# Nanobody recognition of a Eubacteriales GerMN domain-containing protein

The target is a GerMN domain-containing protein from Eubacteriales, possibly shown here as one domain of a longer chain. The binder is a nanobody of 119 residues.

Target sequence: MKKKMAALLLAFGVLAGCAPQGQQEPISSQAGSSAAPEAQYEQVTLYLPNENADGMVEENAKIEVTDSAGKVEDMVQALVSSGALPEGTETLAVNWKDDCLSVDLNQAFADGIQNSGTAGETMILASLVNTLWAYYEPAELVLTVDGDPLETGHNIYDQPFTAPYTFE

Starting nanobody sequence: QVKLQESGGGLVQPGGSLRLSCASSVPISIFKFMGWYRQAPGKQRELVAGITSRGRTNYADSVKGRFTISRDDAKNTVFLQMNSLTTEDTAVYYCNAFDADGSGPKDYWGQGTQVTVSS

The predicted pose of the binder on its target:
């Protein structure tokens, strides 16, 4: 009977350079709805830490062919299942517009990074960034946690990613 | 084996221009990202400009409006046009390519080309 304050969510404090909450796909672009009776899948490349945590290996995974929010969540969960992202990591919001991919993650992602040391932080971020980059090829990639820039004990990520992580 | 070969570096006066080339031994269309990085003495290597296989570009703030990255898929080459050079642009410039073909985790580096901006 009382109103529910679903005040959810709305992220503020987003990184400059990309609009983290833009308008997404117009409804009219879905007029040719797929009549596929079953979910369609595509293969994607996951980037995972190598055994020495000084580079990456690749692994194929399947994601469901859905909107960008569903695809990002599927890739995130595939990375979690492979051990590349902290347990409990989930996407809260995704925006793919104007060649900018913005992904808001839950606190479990930040907590797992905080507990991983500098090398672990780099491997976690490289896994997510390079996996998303290979799929979307964005001009910019913005990662936030609960609407705020990711802050670790080592870094504040308040600028967009503009390239994949590299290893020598 | 993928090989990247940079060329076009050299000595130039402030305000001058150079054009760097990165020739690939394989079609550049297979890479999801190619970029120019630079490293000045005593500094970490930094991204200068990047280009995707779809032609999307990005630039470091320090070079926006002065540098232009481009690609020529027929020549398997990525270019960096550098205008209005300053001494702060003095560095070794490296070409990088991000491999996303699923055959193993590779990014590829050229050997680098020296750019020296000095009067």
């Amino acid at each position: 009977m009382k109103k529910k304050m679903a005040a959810l969510l709305l992220a503020f404090g987003v990184l400059a350079g990309c609009a983290p909450q833009g308008q997404q796909e117009p409804i009219s672009s879905q007029a040719g709805s797929s009549a596929a009776p079953e979910a369609q899948y595509e293969q994607v490349t996951l980037y995972l830490p190598n055994e020495n945590a000084d580079g990456m290996v690749e692994e194929n995974a399947k994601i469901e062919v859905t909107d960008s929010a569903g695809k990002v969540e599927d890739m995130v969960q595939a990375l979690v299942s492979s051990g590349a992202l902290p347990e409990g990591t989930e996407t809260l919001a995704v925006n793919w517009k104007d060649d900018c991919l913005s992904v808001d993650l839950n606190q479990a992602f930040a907590d797992g990074i905080q507990n991983s040391g500098t090398a672990g932080e780099t491997m976690i971020l490289a896994s997510l960034v390079n996996t998303l980059w290979a799929y979307y090829e964005p001009a910019e990639l913005v990662l936030t946690v609960d609407g705020d820039p990711l802050e670790t004990g080592h870094n504040i990520y308040d600028q967009p990613f503009t390239a994949p992580y590299t290893f020598e | 084996q993928v090989k990247l070969q940079e060329s076009g570096g050299g000595l130039v006066q402030p305000g001058g221009s150079l054009r760097l080339s990165c020739a690939s031994s394989v079609p550049i269309s297979i890479f999801k990202f190619m970029g120019w990085y630079r490293q000045a003495p005593g500094k970490q290597r930094e991204l200068v400009a990047g280009i995707t296989s779809r032609g999307r570009t990005n630039y470091a703030d320090s070079v926006k409006g002065r540098f232009t990255i481009s690609r020529d898929d027929a020549k398997n080459t990525v270019f960096l046009q550098m205008n209005s050079l300053t001494t702060e642009d003095t560095a070794v410039y490296y070409c990088n390519a991000f491999d996303a073909d699923g055959s193993g985790p590779k990014d590829y580096w050229g050997q680098g080309t020296q750019v020296t901006v000095s009067s």

Residues are numbered sequentially along each chain as shown, so nanobody positions do not follow an antibody numbering scheme. All structures and all effects on binding described here come from computational prediction, and none has been measured at the bench.

## The site and the starting interface

The modelled site combines a helical face of the target, including Asn130, Trp133 and Ala134, with the loop residues Glu137 to Ala139 and a C-terminal segment running from Thr162 to Glu168. Tyr47, on a strand, and Asp99, in a loop, complete the area touched by the starting design.

Two features stand out. The first is acidic: the target's Asp99, Glu137 and Glu168 form salt bridges with the binder's Arg56, Lys32 and Arg45 respectively. The second is largely nonpolar: the binder's Phe33 lies against the target's Trp133, Ala163 and Pro164, while its Phe98 contacts Tyr47, Asn130, Ala134 and Pro164. At the C-terminal segment, the binder's Asp107 and Trp109 both contact Thr166 and hydrogen-bond to the backbone of Phe167.

Each variant below is compared with the incumbent, the best design so far, and replaces it only if binding is predicted to improve. The starting design is the first incumbent.

## Glu137 and the helical face

The predicted verdict on Ser53Ala, in CDR2, is unchanged binding, and the incumbent stays. Ser53 hydrogen-bonds to the target's Glu137 through its side chain. Alanine has no hydroxyl group and keeps only a marginal contact there. The inference is that this single polar contact contributes little to the predicted affinity.

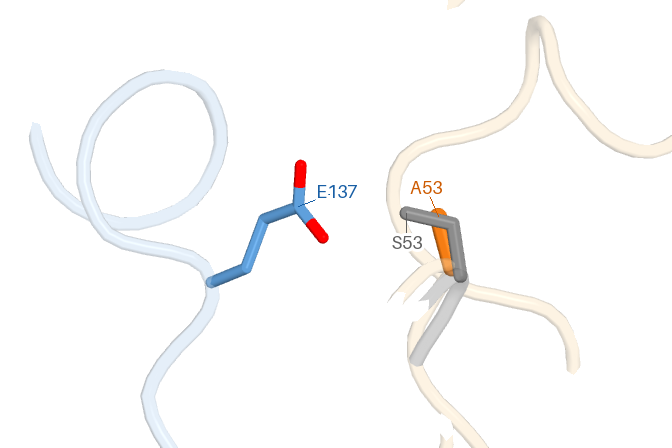
Close-up of Ser53Ala near the target's Glu137, with the old side chain in gray, the new one in orange and the target residue in blue. Each close-up shows one of several predicted models, with close polar atoms joined by dashes; the discussion ignores those that don't recur across predictions.

Incorporating Phe33Gln, in CDR1, is predicted to reduce affinity greatly, so the incumbent is retained. Phe33 contacts the target's Trp133, Ala163 and Pro164. With glutamine, the model finds no arrangement it can trust, so no replacement contacts can be described. A polar side chain is probably a poor substitute for an aromatic one against this mostly nonpolar surface.

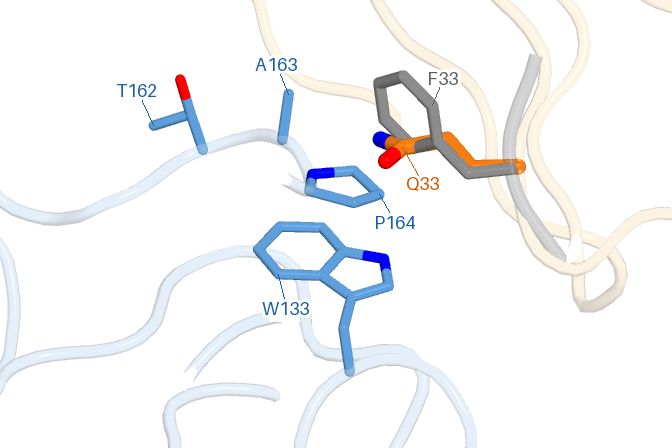
Close-up of Phe33Gln, laid onto the earlier design's pose, with the target's Trp133, Thr162, Ala163 and Pro164.

For the Phe98Gly variant, in CDR3, the interface with the target is predicted to bind far worse, and the incumbent stands. Phe98 reaches four target residues: Tyr47, Asn130, Ala134 and Pro164. Glycine has no side chain with which to replace those contacts, which likely explains why the predicted complex loses its definition.

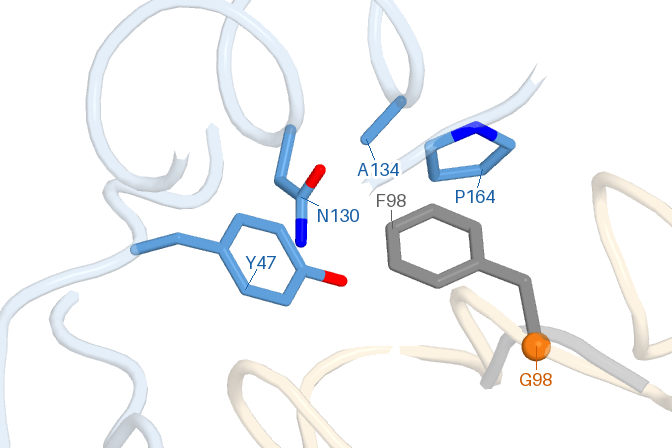
Close-up of Phe98Gly, laid onto the earlier design's pose, with the target's Tyr47, Asn130, Ala134 and Pro164.

The predicted verdict on Lys32Asn, in CDR1, is greatly reduced binding, with no change of incumbent. Lys32 both packs against the target's Glu137 and forms a salt bridge with it. Asparagine is neutral and cannot form that salt bridge, a plausible reason for the loss. The variant's own contacts remain uncertain because its predicted pose is unreliable.

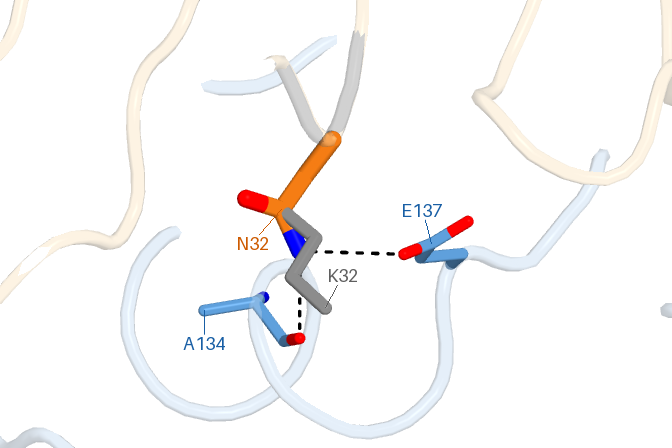
Close-up of Lys32Asn with the target's Ala134 and Glu137.

## The CDR2 loop and the C-terminal segment

Incorporating Arg54Leu, in CDR2, is predicted to boost affinity, and this variant becomes the incumbent. Despite its positive charge, Arg54 makes only a fleeting contact with the target's Glu137, whereas Leu54 packs against that residue. Elsewhere, the binder's Tyr37 gains packing on the target's Thr166, and Arg56 gains a hydrogen bond to the backbone of Tyr136. The likely benefit is the closer nonpolar contact made by leucine, though the accompanying gains may also contribute.

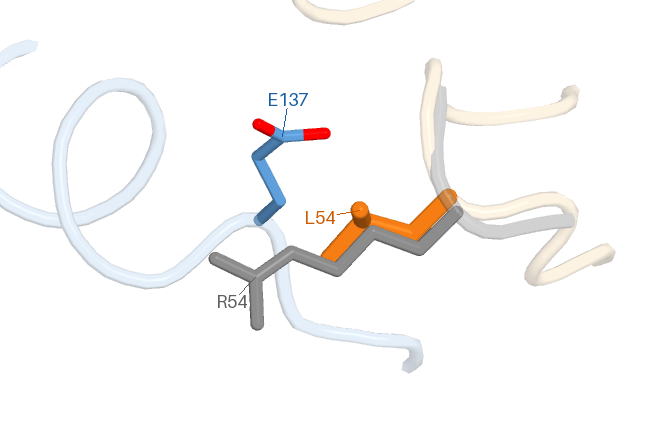
Close-up of Arg54Leu with the target's Glu137.

For the Asp107Asn variant, in CDR3, the interface with the target is predicted to bind better, and the substitution is carried forward alongside Leu54. Both side chains pack on the target's Thr166 and hydrogen-bond to the backbone of Phe167, so the listed local contacts do not explain the gain. Removing a negative charge while keeping a polar side chain may help. Elsewhere, Arg56 gains packing on the target's Pro138, while Phe98 loses a contact with Trp133.

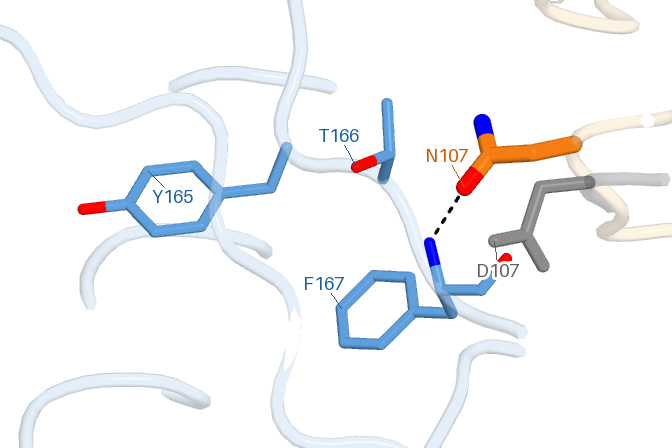
Close-up of Asp107Asn with the target's Tyr165, Thr166 and Phe167.

The predicted verdict on Ser29Gln, in CDR1, is unchanged binding, and the incumbent keeps its place. Neither serine nor glutamine makes a steady contact with the target. The longer polar side chain therefore appears to find no useful partner, consistent with a position outside the working interface.

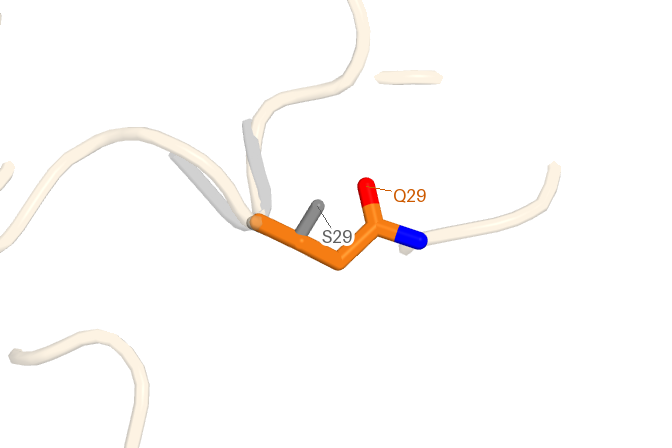
Close-up of Ser29Gln, with no target residue close enough to be drawn.

## CDR2 and CDR3 side chains

Incorporating Leu54Gly, in CDR2, is predicted to reduce affinity greatly, and the incumbent remains. Leu54 packs against the target's Glu137, but glycine leaves only a slight contact. The binder's Lys32 also loses its packing on Ala134, and Arg56 loses Trp96 and Pro138. Removing the leucine side chain probably weakens the local contact, while the wider losses may add to the predicted penalty.

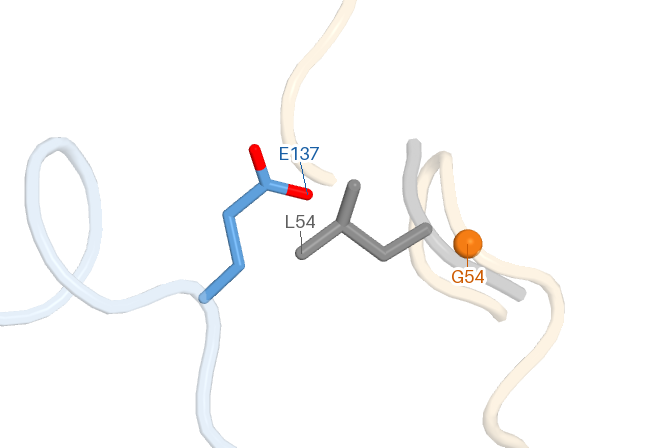
Close-up of Leu54Gly with the target's Glu137.

For the Asn107Gln variant, in CDR3, the interface with the target is predicted to bind no differently, so the incumbent is kept. Glutamine preserves the packing on the target's Thr166 and the hydrogen bond to the backbone of Phe167, and adds one to the backbone of Tyr165. Its similar neutral, polar character likely accounts for the tolerance. The extra hydrogen bond brings no predicted advantage.

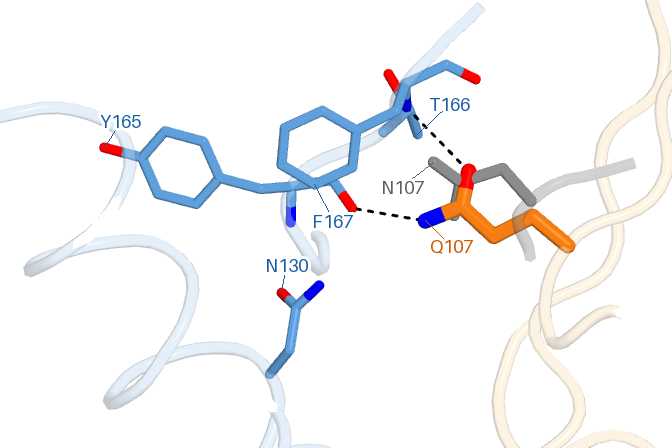
Close-up of Asn107Gln with the target's Asn130, Tyr165, Thr166 and Phe167.

The predicted verdict on Ser53His, in CDR2, is greatly reduced binding, and the incumbent is unchanged. In the incumbent, Ser53 hydrogen-bonds to the target's Glu137 through both its backbone and its side chain. His53 keeps a side-chain hydrogen bond but loses the backbone one. Nearby, Lys32 no longer packs on Ala134, and Arg56 loses both its packing on Trp96 and its hydrogen bond to the backbone of Tyr136. Histidine's larger size may disturb this part of the interface.

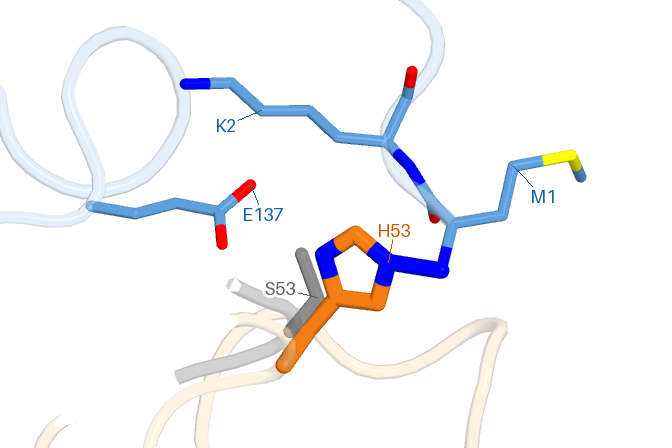
Close-up of Ser53His with the target's Met1, Lys2 and Glu137.

Incorporating Phe98Ala, in CDR3, is predicted to reduce affinity greatly, leaving the incumbent in place. Phe98 still contacts the target's Tyr47, Asn130, Ala134 and Pro164 in the incumbent. Alanine is nonpolar but much smaller, and the model offers no dependable pose for it. The likely problem is the loss of the large aromatic side chain.

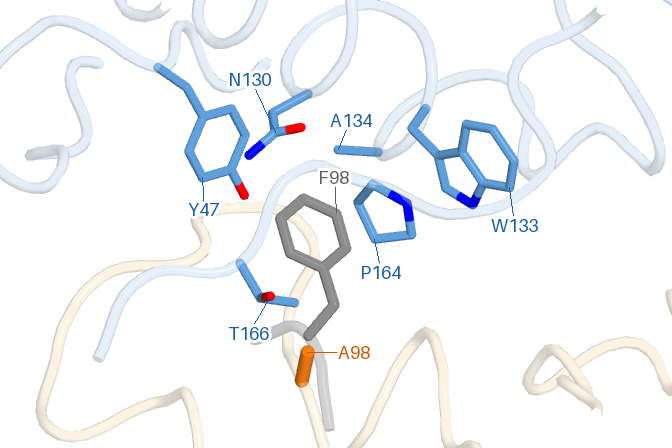
Close-up of Phe98Ala with the target's Tyr47, Asn130, Trp133, Ala134, Pro164 and Thr166.

For the Asn107Arg variant, in CDR3, the interface with the target is predicted to bind far worse, and the incumbent holds. Asn107 packs on the target's Thr166 and hydrogen-bonds to the backbone of Phe167. Arginine is much larger and positively charged, either of which may be unsuited to this position. Its contacts cannot be assigned with confidence.

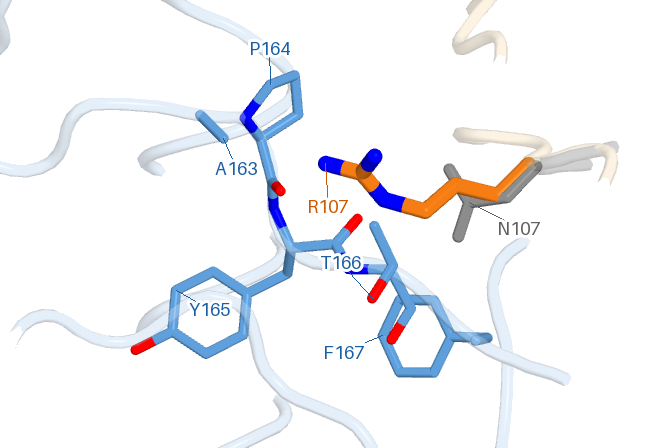
Close-up of Asn107Arg, laid onto the earlier design's pose, with the target's Ala163, Pro164, Tyr165, Thr166 and Phe167.

## The helical face and the Glu137 loop

The predicted verdict on Phe33Leu, in CDR1, is greatly reduced binding, and the incumbent stays. Phe33 contacts the target's Trp133, Ala163 and Pro164. Leucine retains nonpolar character but lacks an aromatic ring, and the modelled interface becomes unclear. This suggests that being hydrophobic is not enough at this position.

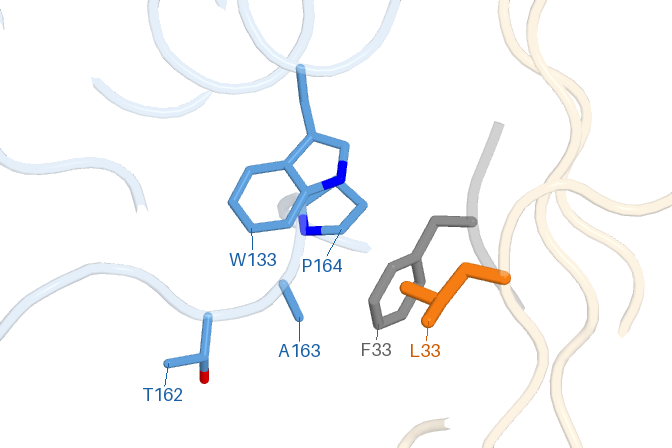
Close-up of Phe33Leu with the target's Trp133, Thr162, Ala163 and Pro164.

Incorporating Lys32Asn into the incumbent carrying Leu54 and Asn107 is predicted to reduce affinity greatly, so that incumbent is retained. Here Lys32 packs on the target's Ala134 and Glu137 and forms a salt bridge with Glu137. Asn32 still packs on Glu137 and hydrogen-bonds to it, as well as to the backbone of Ala134, while the binder's Ala100 gains packing on Ala134. The missing salt bridge is the likely weakness, since the new polar contacts do not compensate in the prediction.

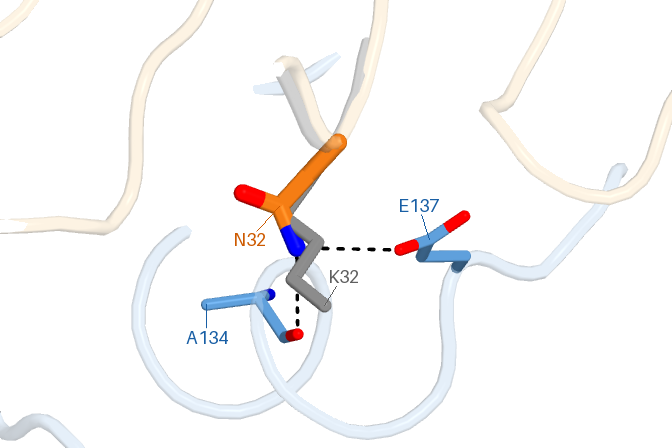
Close-up of Lys32Asn in the incumbent carrying Leu54 and Asn107, with the target's Ala134 and Glu137.

For the Phe98Leu variant, in CDR3, the interface with the target is predicted to bind far worse, and the incumbent remains. Leucine keeps the contacts with the target's Tyr47, Ala134 and Pro164 but loses Asn130. The surviving contacts alone do not account for so large a predicted loss. The absence of an aromatic ring is a reasonable inference.

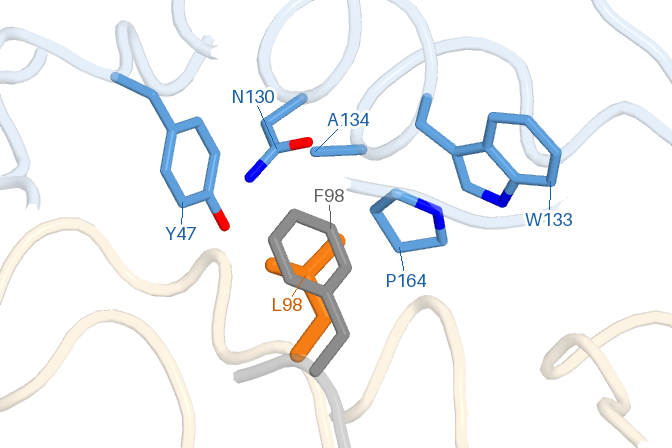
Close-up of Phe98Leu with the target's Tyr47, Asn130, Trp133, Ala134 and Pro164.

The predicted verdict on Thr52Asp, in CDR2, is greatly reduced binding, with the incumbent unchanged. Thr52 packs against the target's Glu137. Aspartate brings a negative charge towards an already acidic residue, so repulsion is a likely cause. No reliable pose is available to show where the new side chain would sit.

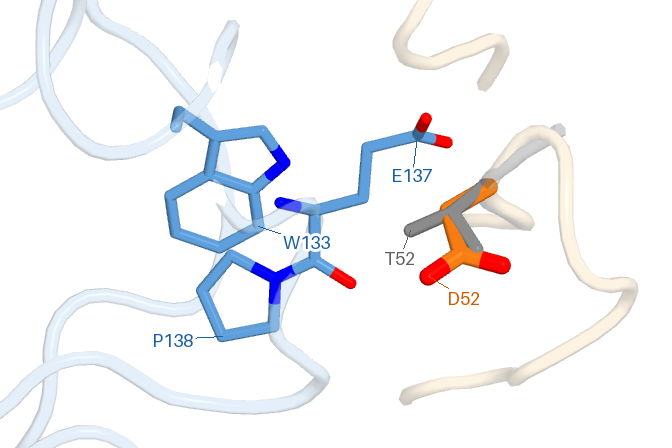
Close-up of Thr52Asp, laid onto the earlier design's pose, with the target's Trp133, Glu137 and Pro138.

Incorporating Thr52Gly, in CDR2, is predicted to reduce affinity, and the incumbent is kept. Glycine leaves little of threonine's packing on the target's Glu137, and Arg56 loses its hydrogen bond to the backbone of Tyr136. The missing side chain probably matters, although the Arg56 change may share responsibility.

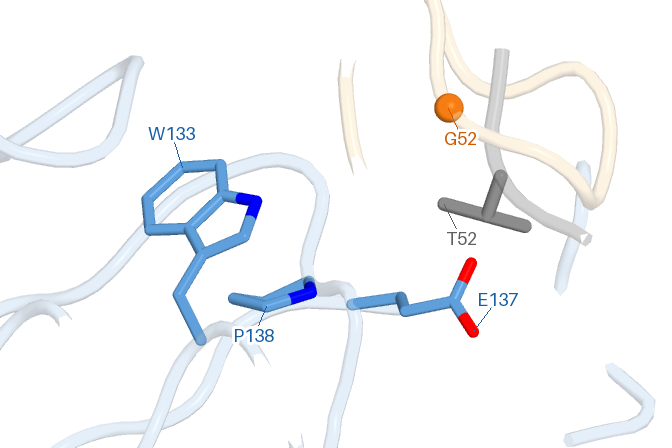
Close-up of Thr52Gly with the target's Trp133, Glu137 and Pro138.

## The final design

The overall best design carries two substitutions, Arg54Leu and Asp107Asn. Its binding is predicted to be far better than that of the starting nanobody, and its modelled interface is confident.

Final nanobody sequence: QVKLQESGGGLVQPGGSLRLSCASSVPISIFKFMGWYRQAPGKQRELVAGITSLGRTNYADSVKGRFTISRDDAKNTVFLQMNSLTTEDTAVYYCNAFDADGSGPKNYWGQGTQVTVSS

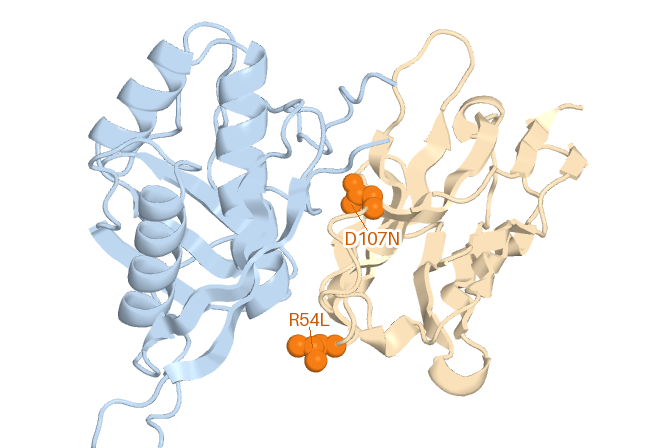
The whole final complex, with the target in pale blue, the binder in pale orange and the side chains that differ from the start as orange spheres.

## What this target wants from a binder

The predictions favor a binder that pairs aromatic contacts with well-placed positive charge. Positions 33 and 98 carry much of the nonpolar interface, and phenylalanine is preferred at both. Neither glutamine nor leucine replaces Phe33, and glycine, alanine and leucine all fail to replace Phe98 in the predictions.

Around the target's Glu137, position 32 favors lysine, whose salt bridge is not matched by asparagine. Position 54 favors leucine over arginine or glycine, a reminder that opposite charge alone does not guarantee a useful contact. Position 52 favors threonine, with aspartate the more damaging of the two replacements tried. Position 53 accepts serine or alanine but not the larger histidine.

At the C-terminal segment, position 107 favors a neutral, polar side chain: asparagine and glutamine are predicted to perform alike, aspartate less well and arginine much worse. Arg45 and Arg56 form salt bridges with the target's Glu168 and Asp99, so keeping them is sensible, although neither has been varied. Position 29 offers little leverage, at least for the one substitution tried. Overall, the predictions advise against trimming the aromatic side chains, adding negative charge beside Glu137, or placing bulk where a small residue already fits.